The target is the DNA polymerase beta-like region of a Rhodopseudomonas protein.

Target sequence: MHDAVADIADDVRLREAVRRLVTAAPVEEIILFGSRARGDHTEDSDFDLCVILNDDIAPGVFTPASLWEPISDLGLPIQIVPIRRSRFEAARHDRGSISHQIAHDGRVIY

Starting nanobody, numbered sequentially along the chain: QVQLVESGGGLVQAGDSLRLACAASGITSSDYTIGWFRQAPGKEREYIARINWGTGNTYYADSVKGRYTISRDNAKNTAYLQMNSLKPEDTANYYCAARDLYVLRGGREGYAYWGQGTQVTVSS

Co-folded model of the target and the binder:
């Protein structure tokens, strides 16, 4: 298959996933990270999405499962990492944390 | 086509309040975000607030949180920025902007439609 055609189909699905996520939750920012952000992915690689949420939300209200449900029928392999803004900012300077990885190799898409 | 016109800027004294309006036309769906930016002389453009047109969800930068309120009136296709307790450092040209929710670019690069700006000057 031509990679450009596959990229267009993935873009359409990713754009819809973002729309649904920002509709379903009080999203401040979405960052694509991992191999898709670095450009060293394969066609089978997940779309790793960090979903940064407003601090006014009580912890545990939005989970990977609850954010997955509205996008589950799109046919795109998406992995969701939800995190509140204050937690992301606190961890982004910890070189061993996923938040540090996201801050340094992620691409902001919302 | 989306078009945005800001109004409400002016000269005020520190501690005053001011309300900016962003009249939007051509928004045909709820799948937009309206944002407010400001640019002080010699500074980079600063993203300060946004409202999701469909859900009403808001975001505020730390520099204005607690002092500014963004709201919308869907019947008038207008977003508002209420600015309270203004300080001289709030002096800037204020822009409203709109982004389509389907755009996969964050920050100011996600905003395709921009107003001409309205100047706010806060004297001490």

All structures and binding effects described here are inferred by computation, not observed in experiments.

The first candidate carries T58A in the nanobody's CDR2, where the threonine only grazes target N54. T58A is likely detrimental to binding relative to the template, the best design so far, which here is the starting nanobody. The model cannot place this candidate with confidence. So slight a contact does not explain the loss, though threonine may help hold the local strand shape.

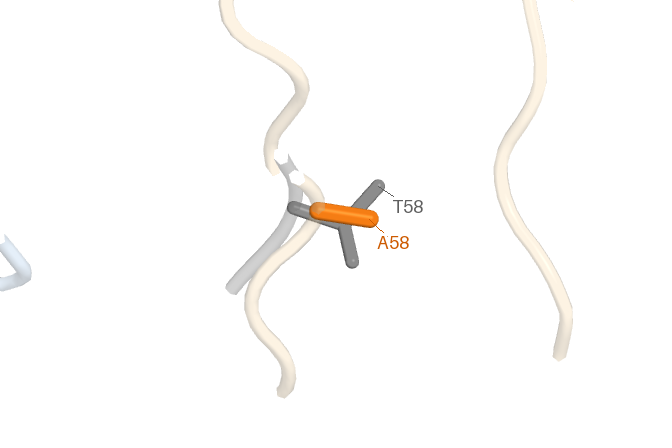
T58A, with the old side chain in gray and the new one in orange; target residues, blue in the close-ups, are too distant to appear here. Dashes in these pictures mark polar contacts in a single prediction; the discussion ignores those that don't recur across predictions.

R105I changes a CDR3 residue whose backbone hydrogen-bonds to the backbone of I109, in a target strand. This binder is predicted to bind more weakly than the template, and its placement is uncertain. Isoleucine can in principle make the same backbone bond, so the cost may come from replacing a charged, water-friendly side chain with a hydrophobic one.

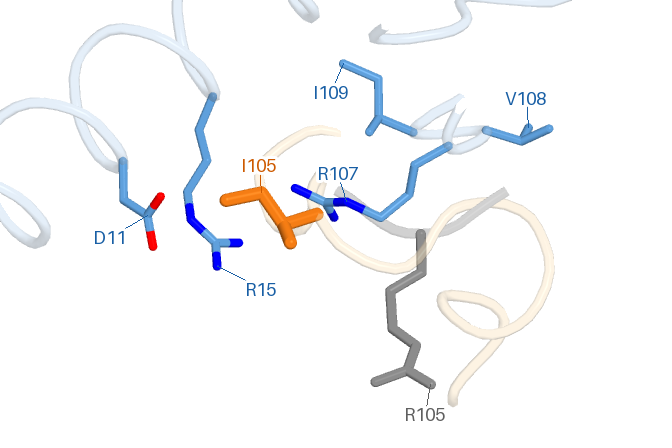
R105I laid onto the template's pose, with target D11, R15, R107, V108 and I109.

L101F alters a CDR3 leucine that rests against R19 and V22 on a target helix. The binder bearing it underperforms the template in the prediction. No reliable binding mode emerges, and the rigid ring may be too bulky for the space beside the helix.

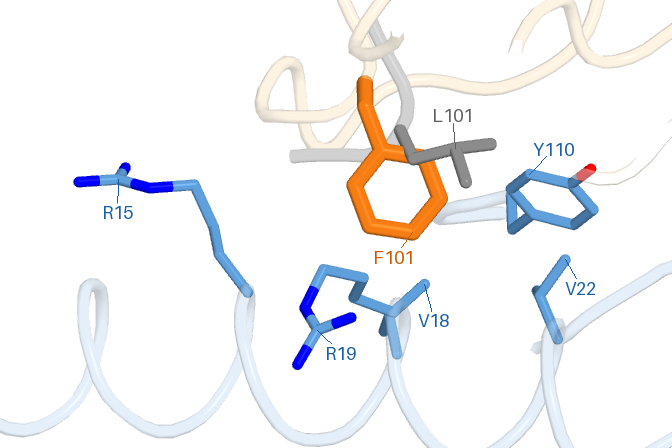
L101F, with target R15, V18, R19, V22 and Y110.

L101I replaces the same leucine, against target R19 and V22, with its isomer. It is likely beneficial for binding, and this candidate becomes the template. I101 stays on R19 and now meets Y110 in place of V22. Binder T33 and N52 also engage Y110, and binder R99 hydrogen-bonds to the target's I109 backbone. The binder loses D31's salt bridge to R19, R50's packing against E28 and T55's against T23. Branching nearer the backbone may fit better between the target's helix and strand.

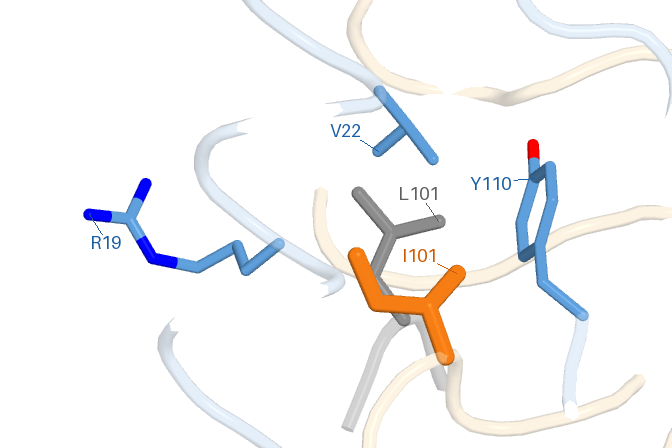
L101I, with target R19, V22 and Y110.

Y59F removes the hydroxyl from a CDR2 tyrosine that lies against target E28. The resulting binder is predicted to bind more strongly than the template and replaces it, carrying both L101I and Y59F. F59 spreads across target P26, V27, E28 and N54. Binder R50 packs against E28 again and the T58 backbone hydrogen-bonds to target N54, while the recently gained contacts of T33, N52 and R99 recede. Without a hydroxyl needing water or a partner, the ring can probably settle closer to this partly nonpolar patch.

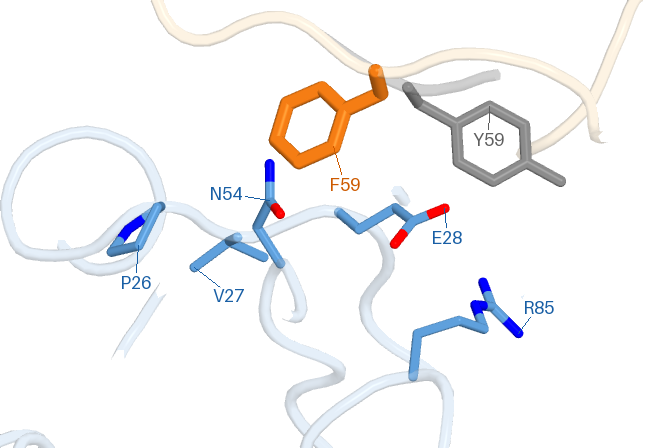
Y59F, with target P26, V27, E28, N54 and R85.

I101M puts methionine in place of the CDR3 isoleucine touching target R19 and Y110. In the model, this binder underperforms the template by a wide margin and has no dependable placement. Together with the phenylalanine result, this suggests that the site prefers a compact, branched side chain to a longer or larger one.

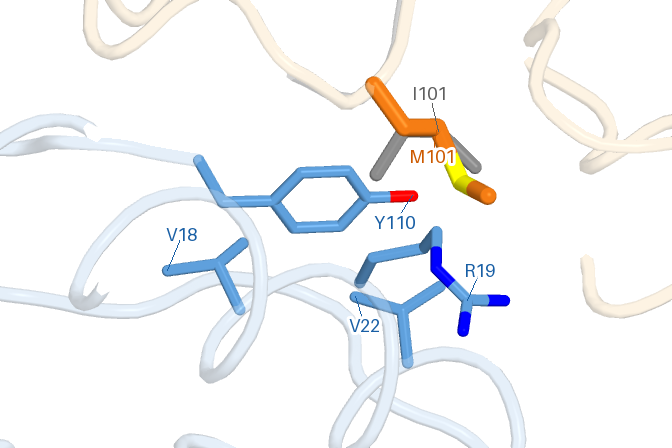
I101M, with target V18, R19, V22 and Y110.

T33K changes a CDR1 threonine at the fringe of target Y110. It is likely very detrimental to binding relative to the template. The complex is too uncertain to read contacts from, but a long, charged lysine may not fit where a small residue sits at the edge of the interface.

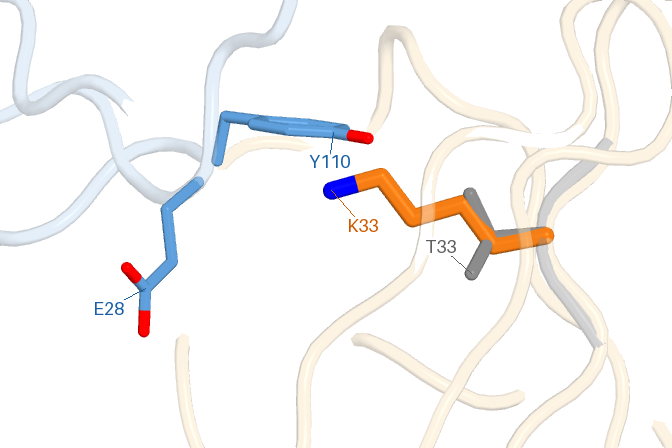
T33K superimposed on the template's pose, with target E28 and Y110.

Y102H replaces a well-connected CDR3 tyrosine. On the target helix, it lies against R15 and R19, hydrogen-bonds to E16 and R19, and bonds to R15 through its backbone. This binder is expected to bind more weakly than the template. H102 keeps both R15 contacts but none with E16 or R19. The binder's T33, N52 and R99 regain their contacts around target I109 and Y110, while T58 loses its bond to N54 and F59 leaves P26 and V27. Losing touch with R19 and loosening CDR2 could both contribute.

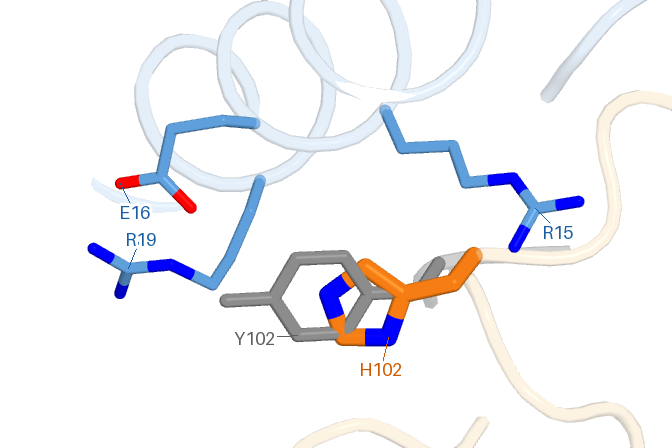
Y102H, with target R15, E16 and R19.

R105F places an aromatic ring at the CDR3 position whose backbone pairs with target I109. The binder bearing it is predicted to fall far short of the template, and no trustworthy pose is found. As with isoleucine, a hydrophobic side chain seems a poor substitute for this arginine.

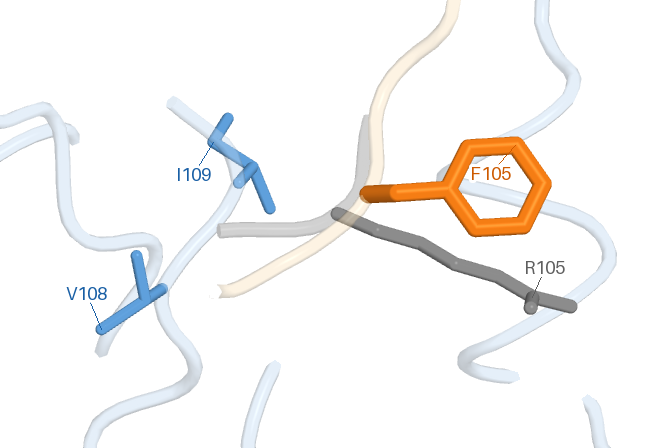
R105F, with target V108 and I109.

L104I alters the CDR3 leucine nestled among L14, R15 and V18 of the target helix and I109 of the strand. Relative to the template, it is likely to be strongly detrimental to binding. The model finds no convincing arrangement for the complex. Leucine and isoleucine are equal in size, so this hydrophobic site probably selects for shape, and the exchange that helps at position 101 does not transfer.

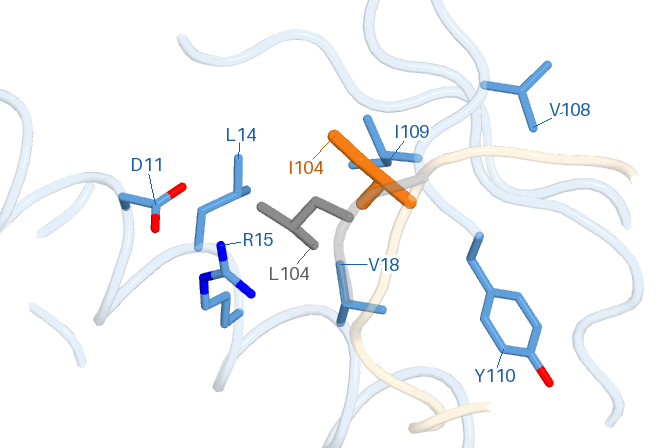
L104I laid onto the template's pose, with target L14, R15, V18, I109 and their neighbors.

R105L substitutes leucine for the CDR3 arginine that is backbone-bonded to target I109. This binder is computed to bind more weakly than the template. L105 merely brushes target V108 and I109, without the backbone bond, and binder F59 loses P26, V27 and N54. All three hydrophobic replacements fare worse, which suggests that this position offers no useful nonpolar packing and that arginine indirectly supports the strand pairing.

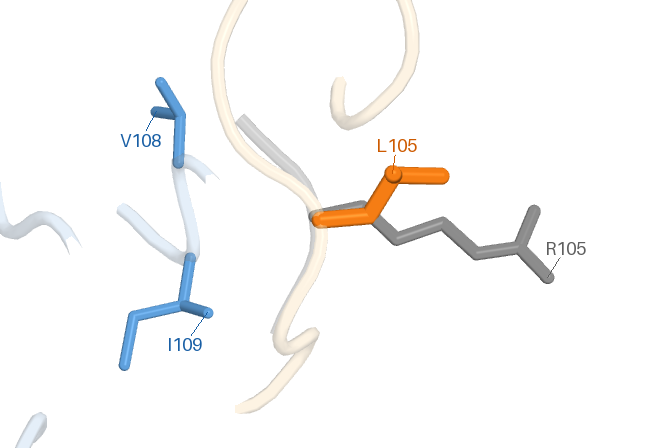
R105L, with target V108 and I109.

G106I adds a side chain to the CDR3 glycine whose backbone hydrogen-bonds to that of target V108. The binder bearing G106I heavily underperforms the template in the prediction, and its position on the target is unresolved. Glycine probably permits a close approach or a backbone bend that a branched residue cannot manage.

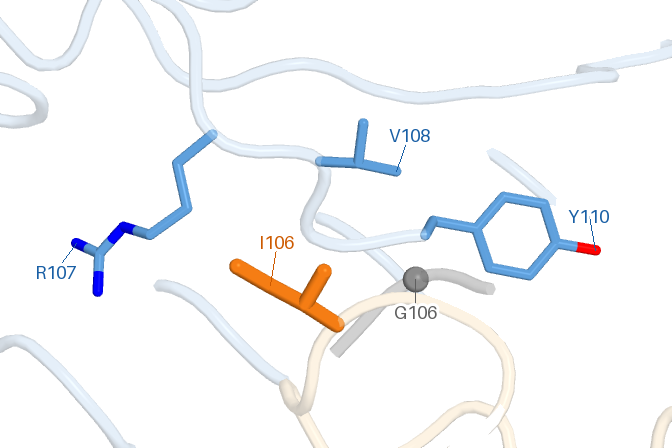
G106I superimposed on the template's pose, with target R107, V108 and Y110.

V103P changes a CDR3 valine in only light contact with target R15 and I109. It is likely highly detrimental to binding compared with the template. The binder shifts, leaving P103 skimming target I109 and Y110. Binder D31 and D100 form salt bridges with R15, and N52 hydrogen-bonds to Y110, but CDR2 loses the packing of R50 against E28 and of N57 against P26, along with T58's bond to N54. Proline's constrained backbone may reshape CDR3, and the new salt bridges do not appear to compensate.

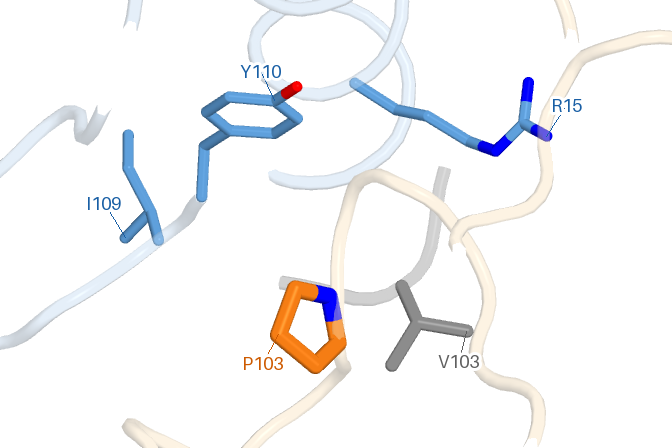
V103P, with target R15, I109 and Y110.

Y102T shrinks the CDR3 tyrosine that lies against target R15 and R19 and hydrogen-bonds to R15, E16 and R19. This binder is predicted to bind more strongly than the template and takes its place, adding Y102T to L101I and Y59F. T102 retains the backbone bond to R15 and the packing against R19, so tyrosine's other contacts appear dispensable. Unlike histidine, threonine stays in touch with R19, and its branched shape may also steady the loop. The contacts alone do not explain why it surpasses tyrosine.

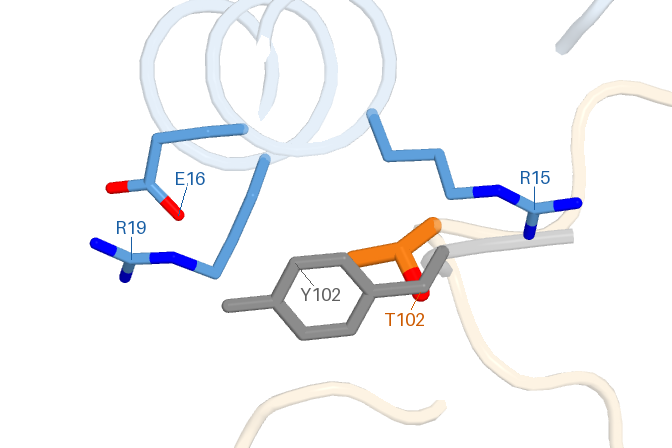
Y102T, with target R15, E16 and R19.

N57I replaces a CDR2 asparagine that rests on P26 in a target loop. The binder bearing it is expected to perform much worse than the template. I57 still meets P26, but binder F59 loses P26 and V27, and T55 loses target T23. The branched hydrophobic side chain may disturb how its neighbors sit, without adding a contact of its own.

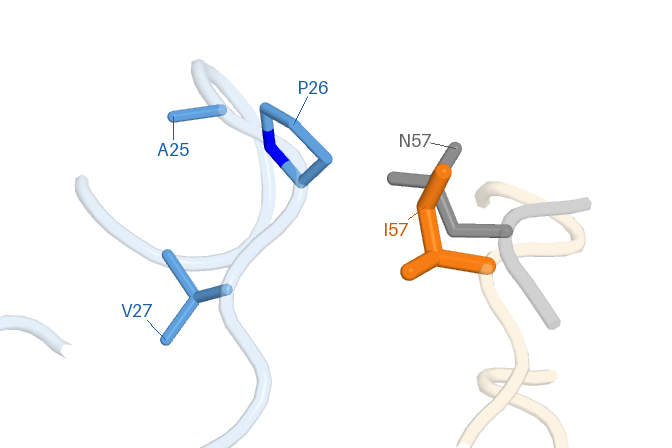
N57I, with target A25, P26 and V27.

L104F enlarges the CDR3 leucine held among target L14, R15, V18 and I109. It is likely severely detrimental to binding relative to the template, and the model settles on no credible pose. With both isoleucine and phenylalanine faring badly, the site seems to need leucine's particular size and shape.

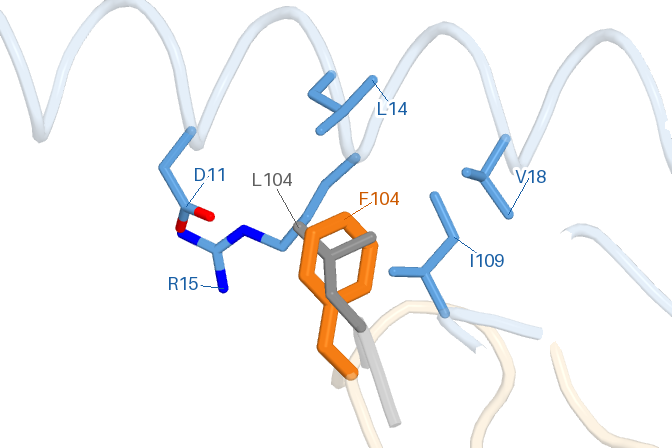
L104F, with target D11, L14, R15, V18 and I109.

The best design overall carries Y59F, L101I and Y102T. It is predicted to bind far better than the starting nanobody, with moderate confidence in the modelled interface.

Final sequence: QVQLVESGGGLVQAGDSLRLACAASGITSSDYTIGWFRQAPGKEREYIARINWGTGNTFYADSVKGRYTISRDNAKNTAYLQMNSLKPEDTANYYCAARDITVLRGGREGYAYWGQGTQVTVSS

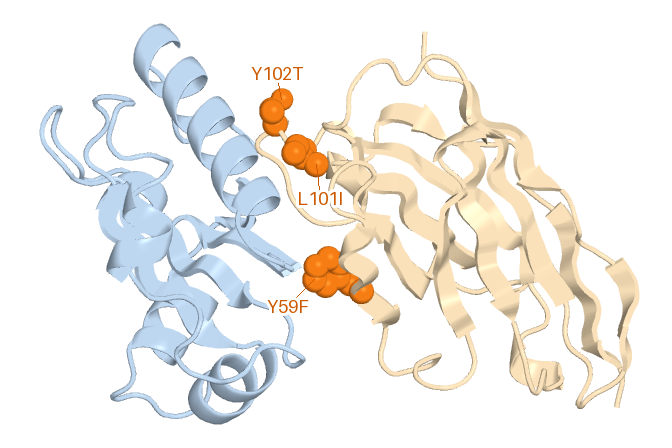
The final complex, with the target in pale blue, the binder in pale orange and the substituted side chains as orange spheres.

The predictions favor a binder whose CDR3 spans the target's helix and its V108–Y110 strand. Leucine at binder position 104 fills the site formed by L14, R15, V18 and I109. Isoleucine at 101 packs against R19, V22 and Y110, and a small threonine at 102 touches R19 while its backbone bonds to R15. Binder R105 and G106 pair with the strand through their backbones and are best left as arginine and glycine.

CDR2 supplies a second anchor, where the predictions favor phenylalanine over tyrosine at 59 to cover target P26, V27, E28 and N54. Around it, binder R50 holds E28, T55 meets T23, N57 rests on P26 and the T58 backbone bonds to N54.

The predictions argue against longer or aromatic side chains at binder position 101, histidine at 102, reshaping 104, and hydrophobic replacements at 57, 105 or 106. Lightly touching positions also deserve care, since T33K, T58A and V103P all weaken predicted binding.